Side-chain substitutions in a minibinder against HesB

Our target is the Fe-S cluster assembly protein HesB.

Here is its sequence: MLTLTENASTIIKTITGSGEESETSGLRISSETSDSPDLSVAAAGGPEPSDQVIEEGGARVFLEENAAVTLDDKVLDAQVDSSGAVQFTLIQQAS

And here is the 64-residue minibinder we start from: SNKVKIKEEVIIPAEGIEIDIEVEIDLEDGTYKPIVRVRGGKSPAEILIIILQILLNILQLLNQ

This is the structural model for those sequences.
């Protein structure tokens, strides 16, 4: 299943995280089909009933069923440079 | 209603991708809900990275 580094969790909390829904909110990642090279991402107040829920370091990611398959075995990392710019990377899990 | 939707479509033929951006803004309390979708001939990993970068940029612009 998808995992988040500590840096990525911090950034995702920033993306999702002010206001009254902050305790249940997260990023929802979805795809129309499991074999399509398309993805959609939106801030969401909570998961849909069939979403895979990933919670690491206080960040929440909700994966629609197709997206969960697509992102299985990946690690999401983020690095922040000295100017405050964020660089995301997606890494294959080693096992 | 006091909700505004901003939609933009960007096509980048050299990269083989299409980007759809929608932001719904509630004018009464100033909250916003961005949605970013990318389609194309790139891998899902590359697509996710592009989406996250765009989403972060939108949020930074809206929080100025």
């Amino acid at each position: 299943m998808l995992t988040l580094t500590e840096n990525a969790s911090t950034i995702i909390k920033t993306i999702t995280g002010s206001g009254e829904e902050s305790e249940t909110s997260g990023l929802r990642i979805s795809s129309e089909t499991s074999d399509s090279p398309d993805l959609s991402v939106a801030a969401a107040g909570g998961p849909e009933p069939s979403d895979q829920v990933i919670e690491e370091g206080g960040a929440r990611v909700f994966l629609e069923e197709n997206a969960a398959v697509t992102l299985d075995d990946k690690v999401l990392d983020a690095q922040v440079d000295s100017s405050g710019a964020v660089q995301f990377t997606l890494i294959q899990q080693a096992s | 209603s006091n909700k505004v939707k901003i939609k933009e479509e960007v096509i980048i033929p050299a990269e083989g991708i299409e980007i759809d951006i929608e932001v719904e803004i509630d004018l009464e309390d100033g909250t916003y809900k961005p949605i970013v979708r990318v389609r194309g001939g790139k891998s899902p990993a590359e697509i996710l990275i592009i989406i996250l970068q765009i989403l972060l940029n939108i949020l930074q612009l809206l929080n100025q």

The structures and outcomes that follow are all computed predictions, and none has been measured in a lab.

We begin with A45H, taking the starting sequence as our working design. A45 sits in the binder's helix, where its methyl group rests against L90 of the target. The variant ranks worse, so we keep alanine. The prediction gives no trustworthy placement of this binder on HesB, which leaves us without new contacts to read. A reasonable inference is that the histidine ring needs more room than this spot offers.

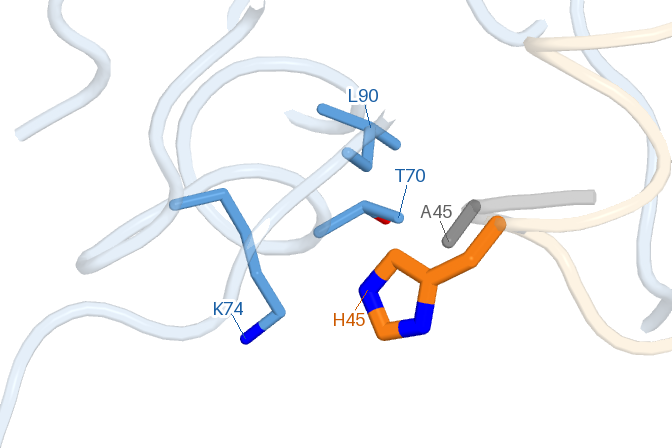
A45H beside target residues T70, K74 and L90, with the old side chain in gray, the new one in orange and the target's residues in blue. The close-ups each come from a single predicted structure, whose polar contacts are dashed; the discussion ignores those that don't recur across predictions.

Further along the helix we try L55G, at a leucine that lies against the target's V41. Predicted affinity falls sharply, and L55 stays. The complex is now too uncertain to interpret, but glycine has two likely costs: it leaves no side chain to cover the valine, and its flexible backbone tends to destabilize a helix.

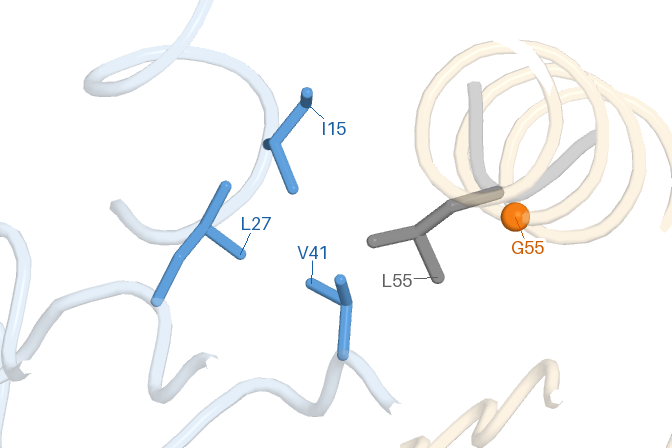
L55G, laid onto the earlier design's pose, with target residues I15, L27 and V41.

With A45M we return to the alanine that touches the target's L90 and give it a long, flexible, nonpolar side chain. This ranks far worse than the working design and is dropped. No dependable pose emerges. Histidine and methionine differ in chemistry, yet both are much larger than alanine, so size is the simplest explanation that fits the two.

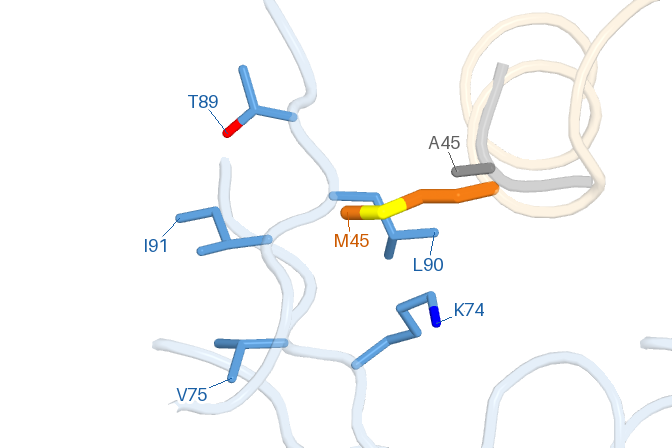
A45M, superimposed on the earlier design's pose, with target residues K74, V75, T89, L90 and I91.

Now consider P34T and R39L together, both in the binder's third strand. P34 only grazes the target's V41, A42 and A43, while R39 lies against the target's D38. The pair is predicted to be very harmful, and we keep neither. The binder's position is unresolved. Leucine removes a positive charge beside an aspartate, and threonine relaxes a backbone that proline held rigid; either could be responsible.

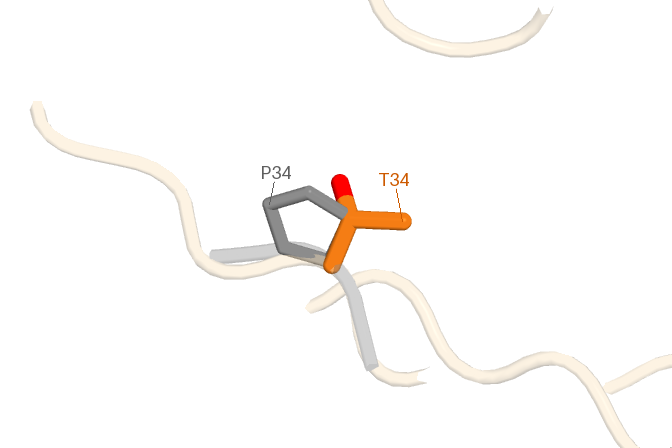
P34T, laid onto the earlier design's pose, with no target residue close enough to be drawn.

Next we combine R39D with L59P. The arginine, as we saw, meets the target's D38, and L59, late in the helix, touches the target's I15. Predicted affinity falls, so the working design stands. Lacking a reliable structure, we can only reason from chemistry. Aspartate would bring like charges together, and proline would interrupt the helix's hydrogen bonding, but this variant cannot separate the two effects.

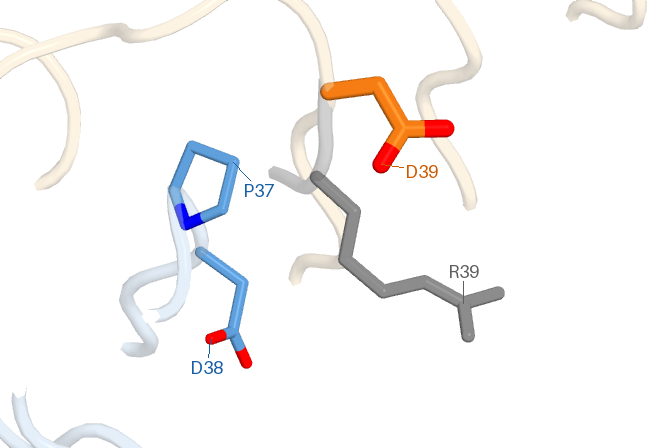
R39D, overlaid on the earlier design's pose, with target residues P37 and D38.

What about V36R? This strand residue pairs with the target's V41 through a hydrogen bond between their backbones. The variant ranks far worse, and valine is retained. We get no credible arrangement of the two chains. Arginine has the same backbone groups, so the side chain is the likely trouble: it replaces a good strand former with something long and charged next to a nonpolar target residue.

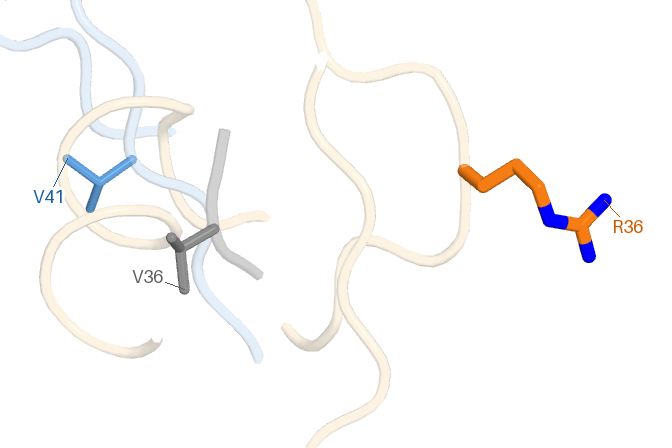
V36R, laid onto the earlier design's pose, with target residue V41.

Back in the helix, L48K changes a leucine that nestles among the target's I29, L39, L71 and L90. There is a large fall in predicted affinity, and we leave lysine behind. Where it would sit is uncertain, but the leucine's partners are all hydrocarbon side chains. Burying a charge there would probably strip away its water and offer nothing in return.

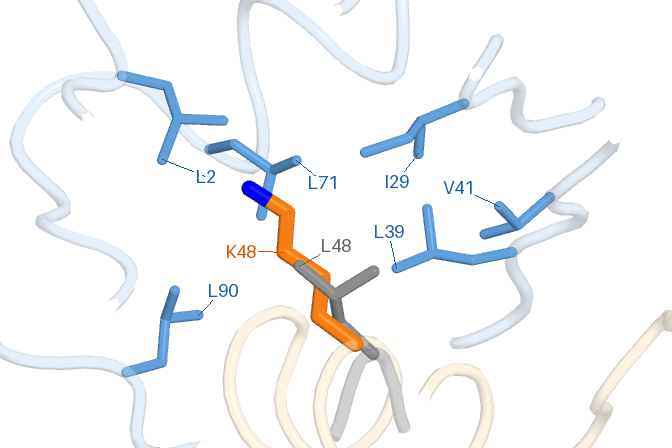
L48K, superimposed on the earlier design's pose, with target residues L2, I29, L39, V41, L71 and L90.

Suppose we make two nonpolar substitutions, L48F and L52I. L48 occupies the cluster just described, and L52, a helical turn away, contacts the target's L76 and F88. Together they rank far worse and are discarded. The prediction settles on no convincing complex. Hydrophobicity alone seems insufficient: the phenylalanine ring may be too bulky, or isoleucine, branching close to the backbone, may fit poorly. We cannot tell which.

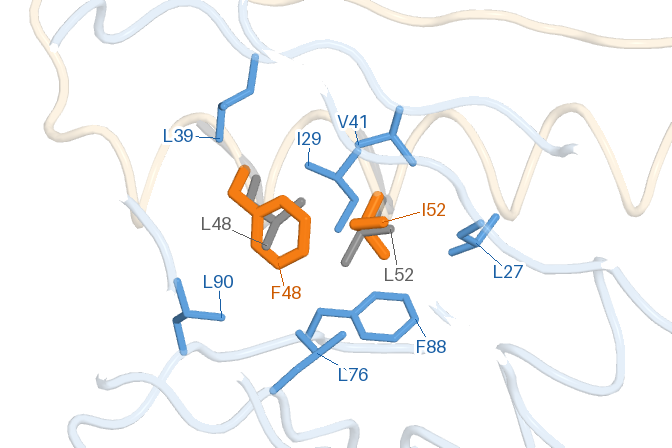
L48F and L52I with target residues L27, I29, L39, V41, L76, F88 and L90.

The next variant spans strand and helix, with V38F and I51Q. V38 shares a backbone hydrogen bond with the target's L39, and I51 presses against that same leucine and the target's V41. Predicted affinity falls steeply, so both original residues remain. The new contacts cannot be read with confidence. Phenylalanine might crowd the strand pairing, glutamine might leave a polar amide against a greasy surface, or both may contribute.

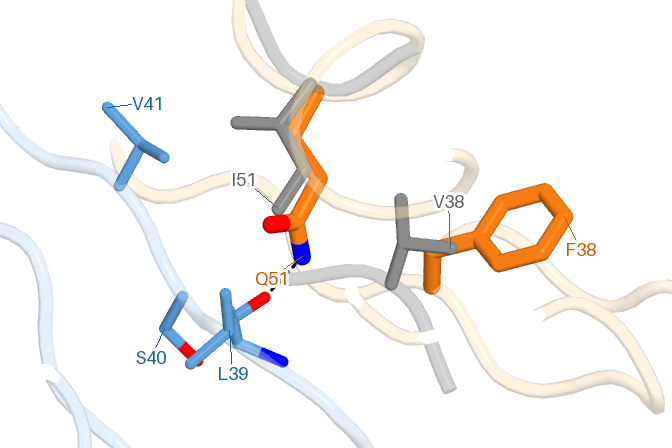
I51Q and V38F with target residues L39, S40 and V41.

Now take L52W on its own, replacing the leucine that meets the target's L76 and F88. It is predicted to be strongly harmful, and we stay with leucine. No reliable binding geometry comes out. Since tryptophan is largely nonpolar too, the likely problem is that its broad, rigid ring system does not fit the space.

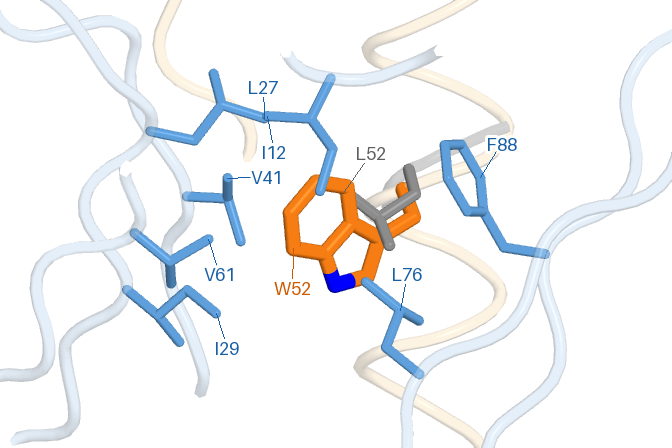
L52W with target residues I12, L27, I29, V41, V61, L76 and F88.

We move along the helix to L55N with L59Y. These leucines touch the target's V41 and I15, respectively. The combination ranks far worse and is not carried forward. Its placement on HesB is doubtful. Asparagine, like glycine before it, takes nonpolar surface away from position 55, which could account for both results, although the tyrosine may carry a cost of its own.

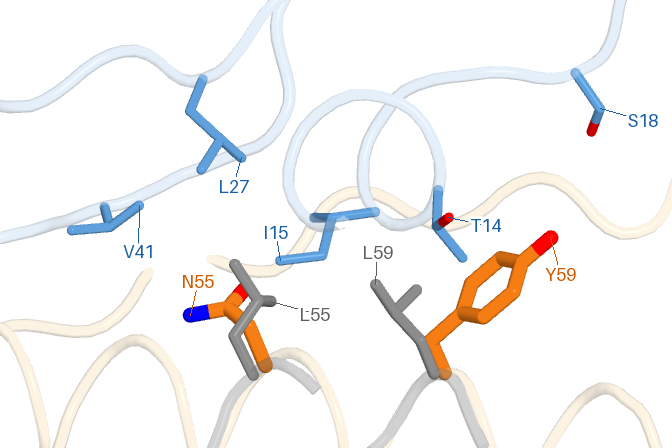
L59Y and L55N, laid onto the earlier design's pose, with target residues T14, I15, S18, L27 and V41.

Here is another pair, G40S and L52D. G40, in the loop between strand and helix, makes a backbone hydrogen bond to the target's P37, while L52 rests on the target's L76 and F88. Predicted affinity falls a long way, leaving the working design unchanged. Again we have no pose to trust. A carboxylate among nonpolar side chains is the natural suspect, though serine could also restrict the loop.

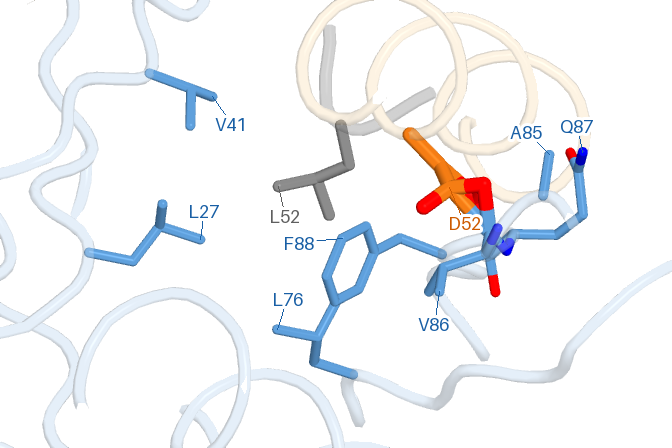
L52D with target residues L27, V41, L76, A85, V86, Q87 and F88.

On the strand we try I35E, at an isoleucine that lies against the target's A42. This variant ranks far better and becomes the working design. The glutamate still touches A42, and elsewhere the binder's I49 loses contact with the target's L90. Those contacts do not explain so large a gain. Perhaps the position is exposed enough to suit a charged side chain, but that is conjecture.

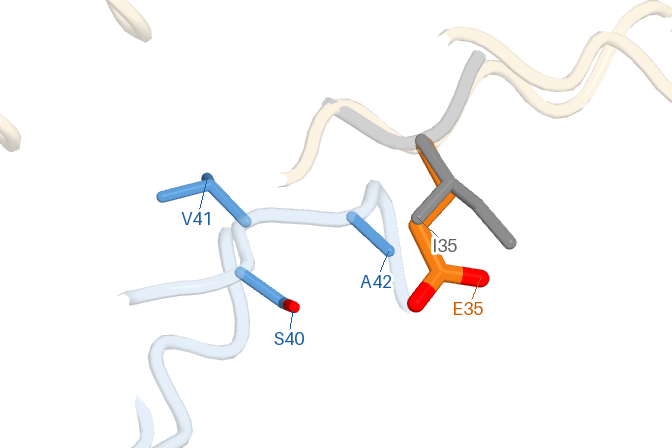
I35E with target residues S40, V41 and A42.

With E35 in place, we make I47T. This isoleucine, early in the helix, leans on the target's P37 and L39. Predicted affinity rises, and threonine is carried forward. It keeps both partners, also touches the target's D38, and forms a hydrogen bond to the backbone of P37. Around it, the binder's P44 gains contact with P37, and its I51 with the target's S40. The binder's G40 trades its backbone bond to P37 for one to D38, while its R37 loses a salt bridge to D38. Threonine probably suits this spot because it offers a hydroxyl to the target's loop while retaining a methyl for packing.

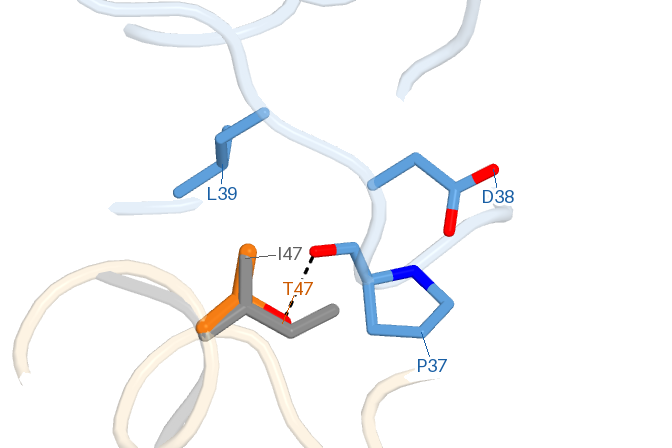
I47T with target residues P37, D38 and L39.

To that design we add G41A and L59V. The binder's G41, a loop residue, only brushes the target's P37 and D38, and L59 by now rests against the target's T14. The pair is predicted to be helpful, and both substitutions join the working design. A41 makes just a glancing contact with P37, while V59 settles against the target's I15. Valine may fit that surface more neatly, or alanine may steady the loop; neither is tested alone.

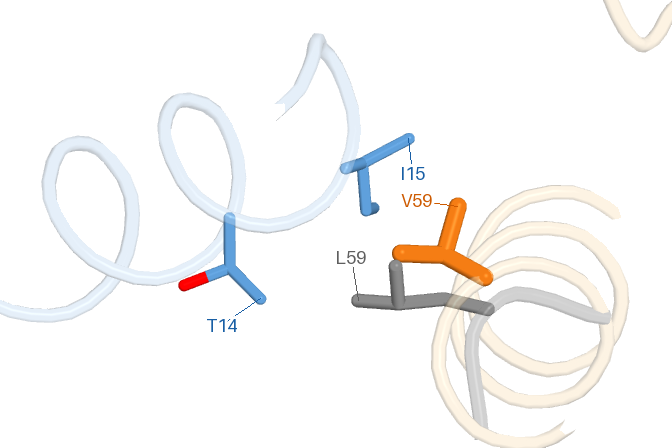
L59V with target residues T14 and I15.

We turn to two helix neighbours, with L48D and I49K. In the working design, L48 contacts the target's L71 and L90, and I49 contacts its F88 and T89. The variant ranks far worse, so we keep neither substitution. The chains cannot be placed together with any certainty. As with L48K, a charge in this nonpolar patch is a plausible cause, though the lysine at 49 may share the blame.

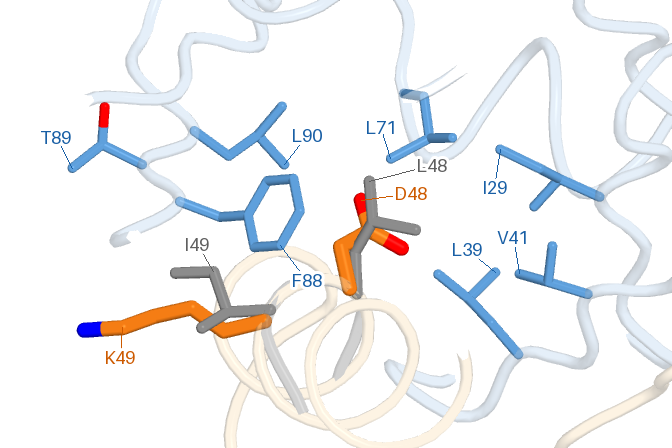
L48D and I49K, overlaid on the earlier design's pose, with target residues I29, L39, V41, L71, F88, T89 and L90.

The best design of the series therefore carries I35E, G41A, I47T and L59V. It ranks far better than the start, and its interface is predicted with confidence.

Here is its sequence: SNKVKIKEEVIIPAEGIEIDIEVEIDLEDGTYKPEVRVRGAKSPAETLIIILQILLNIVQLLNQ

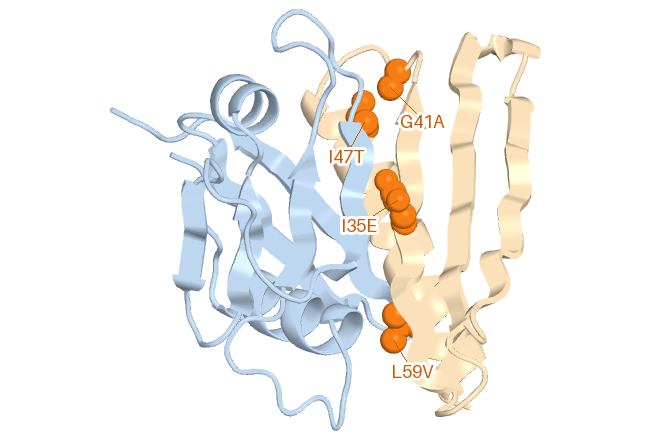
The whole final complex, with the target in pale blue, the binder in pale orange and the side chains that differ from the start as orange spheres.

So what does HesB want from a binder? The predictions favor a strand that pairs with the target's own, next to a helix that covers a nonpolar surface. On the strand, the binder's P34, V36 and V38 bond backbone to backbone with the target's A43, V41 and L39. Valine is favored over arginine at 36, and glutamate is strongly favored over isoleucine at 35. R39 remains beside the target's D38, though its replacements are tested only in pairs.

On the helix, the predictions favor a small residue at 45, facing the target's L90, and threonine at 47, within hydrogen-bonding reach of the target's P37. Leucines at 48, 52 and 55 appear to carry the nonpolar interface, meeting the target's L71 and L90, L76 and F88, and I15 and V41, respectively. The binder's I49, I51, L56 and V59 complete that face with aliphatic side chains.

The predictions argue against extra bulk at 45 and 52, against charge at 36 and 48, and against removing the side chain at 55. Paired substitutions suggest, less firmly, avoiding polar residues at 49, 51, 52 and 55, and proline within the helix.